# An antibody Fv against an Actinomycetes RING-type domain-containing protein

The target is a RING-type domain-containing protein from Actinomycetes: MGYGYYTVITRDGREIEAGYLVSAECDRSACEVTIDRGLDALCGETPGGDEYGCGRYFCDTDLFILPCGHQVCGRCRHRHQC

The starting Fv, numbered sequentially along each chain, is: VH: EVQLVESGGGLVQPKGSLKLSCAASGFTFEYISMNWVRQAPGKGLEWVARIFNPFYNYVTYYADSVKDRFTISRDDSQSMLYLQMNNLKTEDTAMYYCVRHYLPYWGQGTSVTVSS VL: DIQMTQSPASLSASVGETVTITCRASGNVGRRVAWFQQKQGKSPQLLVYNADNRLDGVPSRFSGSGSGTQYSLKINSLQPEDFGSYYCQHSYSPVYTFGGGTKLEIK

Co-folded model of the target and the binder:
Amino acid sequence: MGYGYYTVITRDGREIEAGYLVSAECDRSACEVTIDRGLDALCGETPGGDEYGCGRYFCDTDLFILPCGHQVCGRCRHRHQC
Amino acid sequence: EVQLVESGGGLVQPKGSLKLSCAASGFTFEYISMNWVRQAPGKGLEWVARIFNPFYNYVTYYADSVKDRFTISRDDSQSMLYLQMNNLKTEDTAMYYCVRHYLPYWGQGTSVTVSS
Amino acid sequence: DIQMTQSPASLSASVGETVTITCRASGNVGRRVAWFQQKQGKSPQLLVYNADNRLDGVPSRFSGSGSGTQYSLKINSLQPEDFGSYYCQHSYSPVYTFGGGTKLEIK
């Protein structure tokens, strides 16, 4: 079955539901696009955040591949040096 | 700089086995889901297998054409990706590429020929 | 699995022409469609991701578009270095699929 559903404790202590079976709105403020919270929607490499991204989930129009090969949201794109 | 270097290809007989390796450098390997993609001579690209990072408990996925014959694995301490190929068939003849998640970085490939 | 049907399979064009390659998905892919270029003897290179986002360093003459099940890569004003093979690919699920490819040749 794989891991289509799981919960994550974020760095700021929030519990979120994630996985390919989890539908939710894009995490960009004011965006109402519904997405699946799979790996392809993740900012950075780790749900809940890491050194590359915030670990939230975004629609296709708010995700960007940096020169170093990590996919990040627009906000993290501005912050990230790679 | 990101580098992916495949090795372990060669000539092998049908029903034989071969293990491919990919050495990764220039990034934090254990954060990254990894893929194998192959290309038969004169043919298009075919995704073969994917292994997730430890956060996803190393979950694996396979193309139907290789399921139950191929096993993808990784060693994060050595930054290595592997593909164990068993019960090989002539249609498995291809260049095999090691590819990072999101597919922006590909290795140079290692050639596998399955022939009598 | 979602299949990607790519057309045309081959295409002849002259330097300076504009060409369009299309890809149809057999189901919803959420605009998680990428386009790759492969020059003869080389590894594939990512050009466009998420339907229309051009990877940094890719010339602006390459543009992607599409939604739903229909996606396109357009190459304006072909240059000599643009000849080679092109592939679409979806990443909507943990199982990926490539289109069959388009060989772009000089006329």
């Amino acid at each position: 079955m794989g891991y289509g559903y799981y919960t994550v404790i974020t760095r700021d202590g929030r519990e979120i539901e994630a996985g390919y079976l989890v539908s939710a709105e894009c995490d960009r403020s004011a965006c109402e696009v519904t997405i699946d919270r799979g790996l392809d929607a993740l900012c950075g490499e780790t749900p809940g955040g890491d050194e590359y991204g915030c670990g939230r989930y975004f629609c296709d129009t708010d995700l960007f591949i940096l020169p170093c090969g990590h996919q990040v949201c627009g906000r993290c794109r501005h912050r990230h040096q790679c | 700089e990101v580098q992916l270097v495949e090795s372990g290809g060669g000539l092998v007989q049908p029903k034989g086995s071969l293990k491919l390796s990919c050495a990764a450098s220039g990034f934090t390997f254990e954060y990254i889901s990894m893929n194998w993609v192959r290309q038969a001579p004169g043919k298009g690209l075919e995704w073969v297998a994917r292994i997730f990072n430890p956060f996803y408990n190393y979950v694996t996925y396979y193309a139907d054409s290789v399921k139950d014959r191929f096993t993808i694995s990784r060693d994060d301490s050595q930054s290595m990706l592997y593909l164990q190929m068993n019960n090989l068939k002539t249609e498995d003849t291809a260049m095999y590429y090691c590819v990072r998640h999101y597919l922006p970085y590909w290795g140079q490939g290692t050639s596998v020929t399955v022939s009598s | 699995d979602i299949q990607m049907t790519q057309s045309p399979a081959s295409l002849s064009a002259s330097v300076g022409e504009t060409v369009t390659i299309t890809c149809r998905a057999s189901g919803n892919v959420g605009r998680r469609v990428a386009w790759f270029q492969q020059k003869q003897g080389k590894s594939p290179q990512l050009l466009v991701y998420n339907a229309d986002n051009r990877l940094d360093g890719v010339p602006s003459r390459f543009s992607g578009s599409g939604s739903g099940t229909q996606y396109s890569l357009k190459i304006n004003s072909l240059q000599p270095e643009d000849f080679g093979s092109y592939y679409c690919q979806h990443s909507y699920s943990p199982v990926y699929t490539f289109g069959g490819g388009t060989k772009l040749e000089i006329k």

All structures and binding outcomes here come from computational prediction rather than laboratory measurement.

## The loops facing the target's acidic residues

Trial 1 replaces Y with N at VL position 96. Against the reference, meaning the best design so far and initially the starting Fv, this lowers predicted affinity. VL Y96, in CDR-L3, only grazes target D40, yet the variant cannot be placed reliably on the target. The ring may support neighbouring loops, but the contacts alone do not explain the loss.

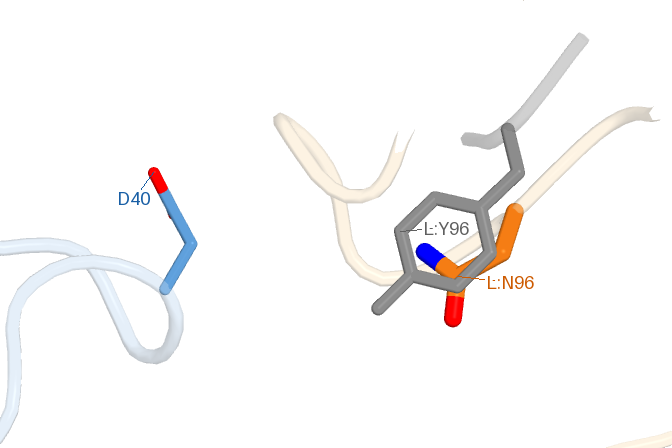
VL Y to N at position 96 beside target D40, with the old side chain gray, the new one orange and the target blue. In every panel, a dashed line is a polar contact in that particular model; the text counts only contacts that most of the models share.

In trial 2, the sequence with Y to F at VH position 31 is predicted to bind about as tightly as the reference. In CDR-H1, Y31 lies against target E45, E51 and Y52, whereas F keeps only E45. Elsewhere, VL Y96 gains a hydrogen bond to target D40 and VH F55 leaves target Y6. The hydroxyl seems dispensable, but the reference stays.

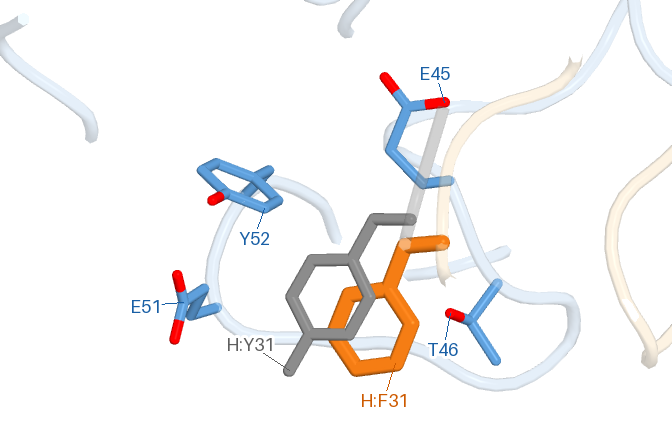
VH Y to F at position 31, with target E45, T46, E51 and Y52.

Trial 3 pairs D to S at VL position 56 with P to L at VL position 94, and the binder is expected to hold much less tightly. D56 in CDR-L2 brushes target P67 and R77, while P94 in CDR-L3 rests on target Y20. The variant has no dependable pose. Losing proline could loosen its loop, though either replacement may be responsible.

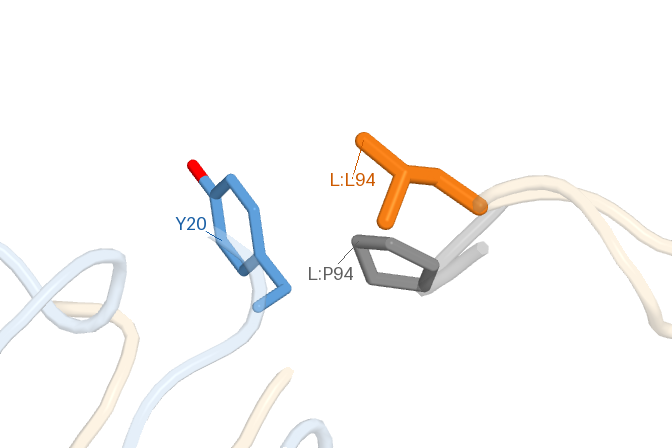
VL P to L at position 94, with target Y20.

For trial 4, G to H at VL position 30, the prediction is a loss of affinity. This CDR-L1 glycine hardly reaches target D60, and with histidine the binding mode becomes uncertain. Perhaps the loop needs glycine's backbone freedom or lacks room for a ring.

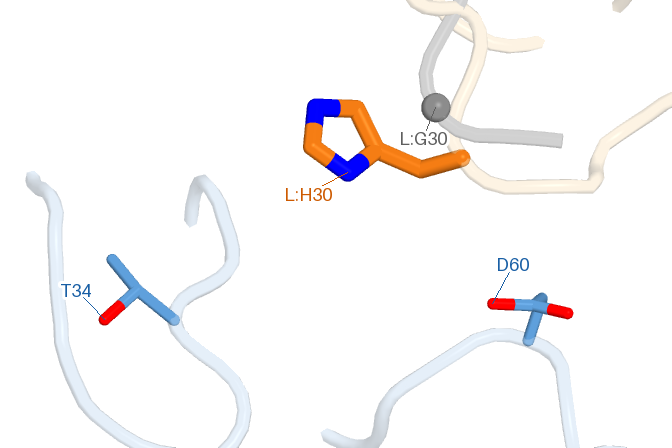
VL G to H at position 30, overlaid on the reference pose with target T34 and D60.

Trial 5 combines V to A at VH position 59 with R to V at VL position 31, sharply lowering predicted affinity. VH V59 in CDR-H2 covers target G2 and Y3, and VL R31 in CDR-L1 forms a salt bridge with target D60. No convincing complex emerges. Reduced packing and lost charge pairing are both plausible causes, and this trial cannot separate them.

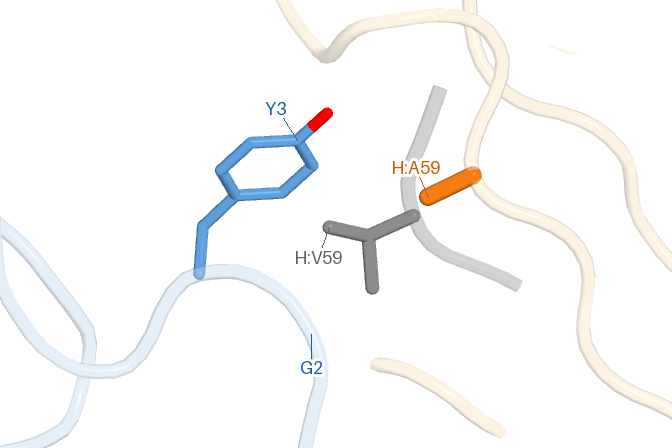
VH V to A at position 59, with target G2 and Y3.

In trial 6, the sequence with Y to R at VH position 31, N to K at VL position 53 and S to N at VL position 93 binds more tightly in the prediction. VH R31 keeps the tyrosine's contacts with target E45 and Y52 and forms a salt bridge with E51, a natural fit for this acidic loop.

In CDR-L2, VL K53 trades asparagine's hydrogen bond to the target L63 backbone for bonds to the D60 and T61 backbone, while lying along L63 and F64. In CDR-L3, where serine only skimmed target Y20 and D40, VL N93 hydrogen-bonds to target Y3. VL P94 also reaches that ring, while VH V59 leaves it. No replacement can take sole credit, and all three enter the reference.

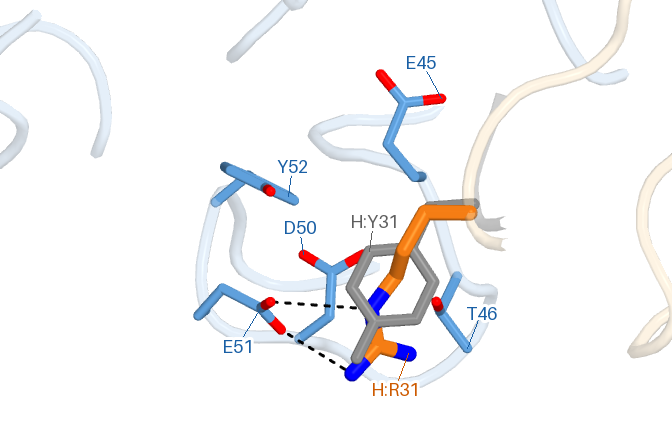
VH Y to R at position 31, with target E45, T46, D50, E51 and Y52.

## CDR-L3 and CDR-H3

Trial 7, S to E at VL position 91, is expected to make the binder hold less tightly. Serine sits at the fringe of target D40, so glutamate brings like charges together. Repulsion probably unsettles nearby CDR-L1: VL R31 loses its packing against target D60, and VL R32 loses target A41 and its hydrogen bond to the F58 backbone.

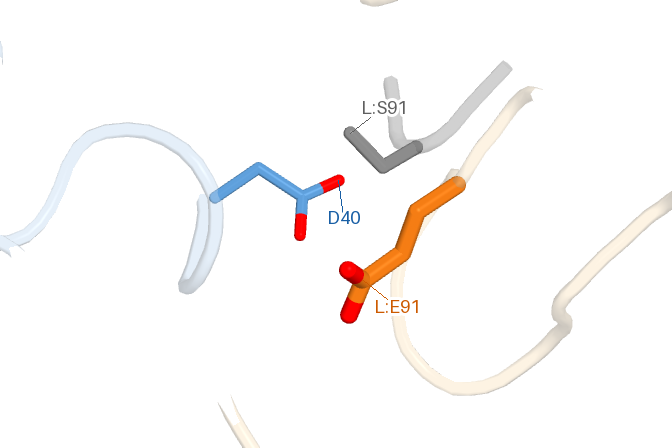
VL S to E at position 91, with target D40.

For trial 8, P to M at VL position 94, the computed outcome is a loss of affinity. Methionine keeps proline's contacts with target Y3 and Y20 and adds L39, so the contacts do not explain the result. Since the variant carrying leucine here also fared badly, proline's restraint on the backbone may matter more than extra reach.

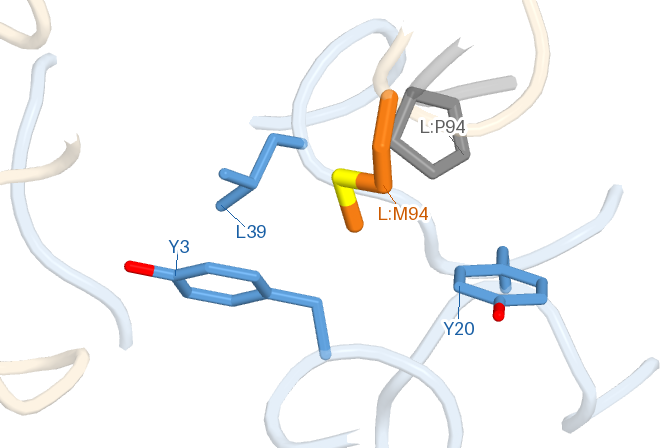
VL P to M at position 94, with target Y3, Y20 and L39.

Trial 9 makes two CDR-H3 replacements, Y to T at VH position 102 and L to W at VH position 103, which together raise predicted affinity. Y102 hydrogen-bonds to target Q71 and the L39 backbone. The smaller threonine instead nestles against target I65 and bonds to the G69 backbone, which suits its mix of methyl and hydroxyl groups. Neither residue at 103 touches the target consistently, though tryptophan could act by shaping the loop. Their contributions remain unresolved, and both are carried forward.

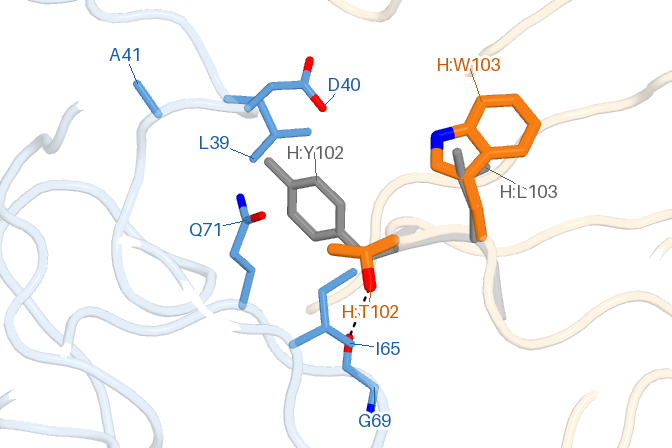
VH Y to T at position 102 and L to W at 103, with target L39, D40, A41, I65, G69 and Q71.

## The VL framework and CDR-H2

In trial 10, the sequence with Y to V at VL position 49 is predicted to bind far more loosely. This framework tyrosine lies against target F64 and I65 and hydrogen-bonds to the I65 backbone. With valine, no pose is trustworthy, probably because a short aliphatic side chain offers neither the broad ring nor the hydroxyl.

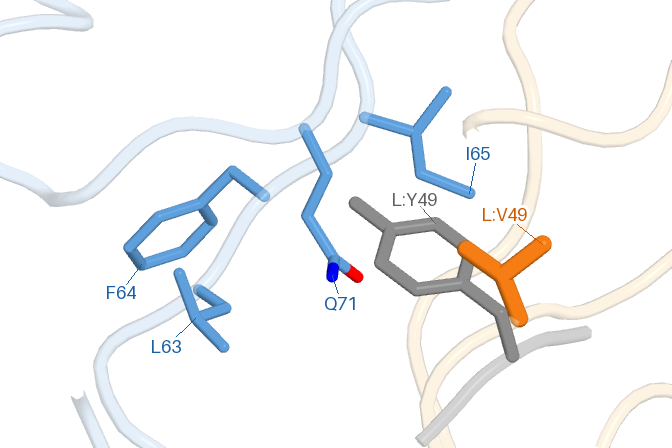
VL Y to V at position 49, overlaid on the reference pose with target L63, F64, I65 and Q71.

Trial 11, F to D at VH position 52, is expected to make the binder hold more tightly. The CDR-H2 phenylalanine contacts target Y20 and L39, whereas aspartate only just reaches L39. Around it, VH R50 now meets target Y20, VH Y56 hydrogen-bonds to target Y57, and VH R31 bonds to target T46. Some contacts go, including that of VH F55 with target P47. Removing the ring may let its neighbours settle better, and D52 joins the reference.

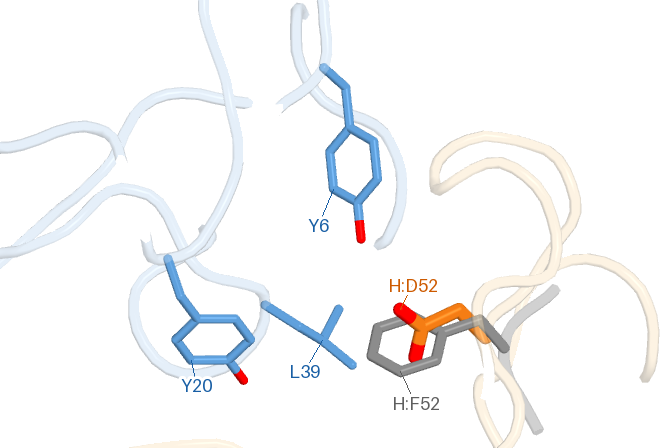
VH F to D at position 52, with target Y6, Y20 and L39.

For trial 12, Y to G at VL position 49, the prediction is a large loss of affinity. Glycine leaves no side chain to cover target F64 and I65 or bond to that strand, and the complex is again poorly defined. Together with valine, this suggests a need for tyrosine's reach and chemistry.

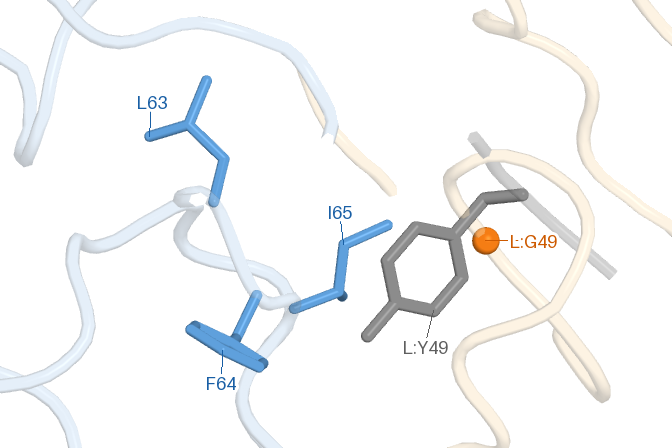
VL Y to G at position 49, with target L63, F64 and I65.

## The contacts along target D40 to G69

Trial 13 combines R to L at VL position 32 with Y to I at VL position 49, greatly lowering predicted affinity. R32 in CDR-L1 hydrogen-bonds to the target backbone at D40 and F58 and leans on D40 and A41, while Y49 holds target F64 and I65. Neither new side chain can hydrogen-bond, and no reliable pose is found. The earlier results at 49 mean this loss cannot be pinned on position 32.

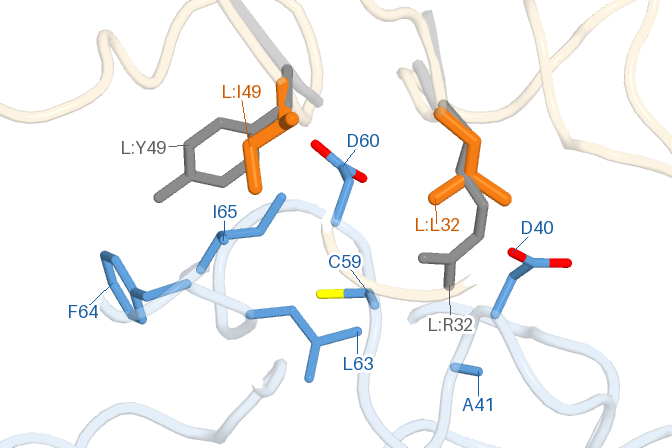
VL R to L at position 32 and Y to I at 49, overlaid on the reference pose with target D40, A41, C59, D60 and L63 to I65.

In trial 14, the sequence with Y to W at VH position 105, N to R at VL position 50 and K to V at VL position 53 binds far more loosely in the prediction. VH Y105 in CDR-H3 bonds to the target P67 backbone and touches C68 and G69. In CDR-L2, VL N50 bonds to the target backbone at D60 and L63, and VL K53 at D60 and T61. The variant's placement is uncertain. Disruption of that polar network is a plausible cause, as is crowding by the larger residues.

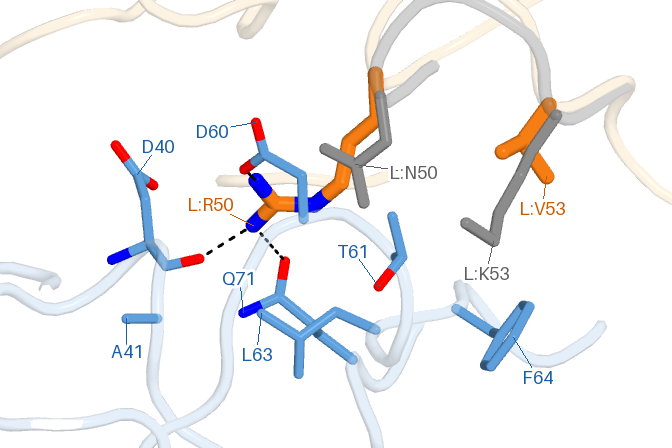
VL N to R at position 50 and K to V at 53, with target residues including D60, T61, L63 and F64.

Trial 15, R to A at VL position 32, is expected to make the binder hold much less tightly. Arginine's bonds to the target D40 and F58 backbone disappear, leaving alanine with a hydrogen bond from its own backbone to target D60. VH H101 also loses target L39, and VL R31 no longer lies against target D60. This single replacement suggests that the long, hydrogen-bonding side chain anchors the surrounding interface.

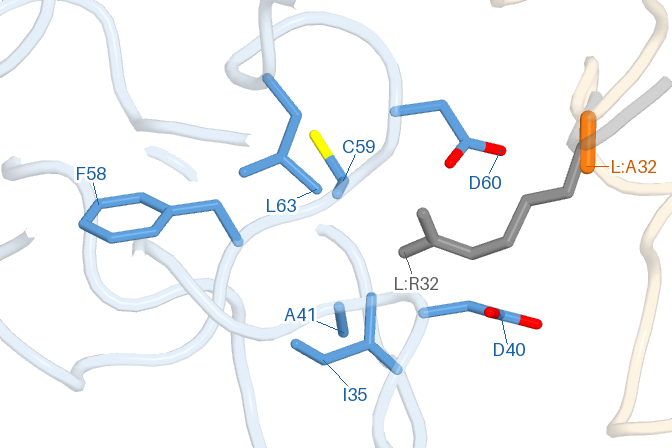
VL R to A at position 32, with target residues including D40, A41, F58 and D60.

For trial 16, N to D at VH position 53, the computed outcome is a large loss of affinity. This CDR-H2 asparagine hydrogen-bonds to the target E45 backbone, and the aspartate variant finds no convincing pose. Aspartate has nearly the same shape, so the likely causes are the lost amide donor and a negative charge beside an acidic loop.

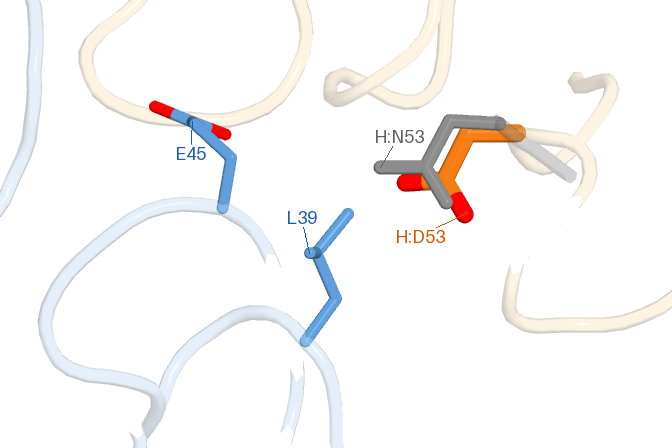
VH N to D at position 53, overlaid on the reference pose with target L39 and E45.

Trial 17 replaces Y with T at VH position 105 and raises predicted affinity. Threonine gives up the tyrosine's contacts with target P67, C68 and G69 and makes no lasting ones of its own, while VL N93 gains contact with target Y20. These changes do not readily explain the improvement, although a smaller residue may ease the fit of CDR-H3. The replacement is kept.

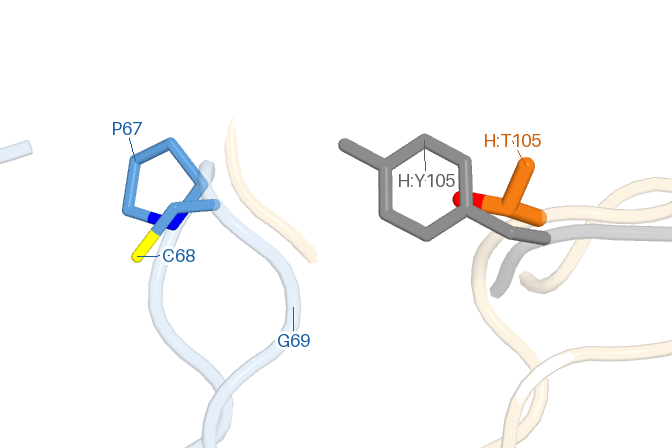
VH Y to T at position 105, with target P67, C68 and G69.

## The assembled interface

The best design carries VH R31, D52, T102, W103 and T105, with VL K53 and N93. It has a confidently modelled interface and is predicted to bind far better than the starting Fv.

Its sequence is: VH: EVQLVESGGGLVQPKGSLKLSCAASGFTFERISMNWVRQAPGKGLEWVARIDNPFYNYVTYYADSVKDRFTISRDDSQSMLYLQMNNLKTEDTAMYYCVRHTWPTWGQGTSVTVSS VL: DIQMTQSPASLSASVGETVTITCRASGNVGRRVAWFQQKQGKSPQLLVYNADKRLDGVPSRFSGSGSGTQYSLKINSLQPEDFGSYYCQHSYNPVYTFGGGTKLEIK

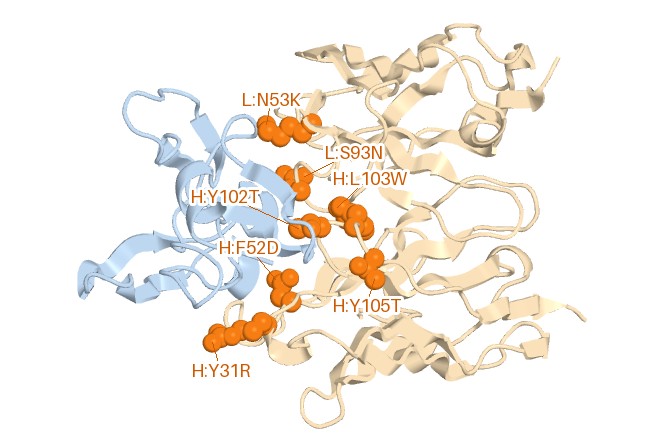
The final complex, with the target pale blue, the binder pale orange and side chains differing from the start as orange spheres.

The predictions favor side chains that hydrogen-bond to the target's exposed backbone. The clearest cases are tyrosine at VL 49 against target F64 and I65, arginine at VL 32 reaching target D40 and F58, and asparagine at VH 53 beside target E45. Arginines at VH 31 and VL 31 complement target E51 and D60, while VL N50, VL K53 and VH T102 add backbone bonds, though their individual contributions are untested.

The predictions also favor keeping G30, P94 and Y96 in VL, and using smaller polar residues in place of the rings at VH 52 and 105. They argue against shortening VL R32 or Y49, and against acidic residues at VL 91 or VH 53, where the target already presents negative charge.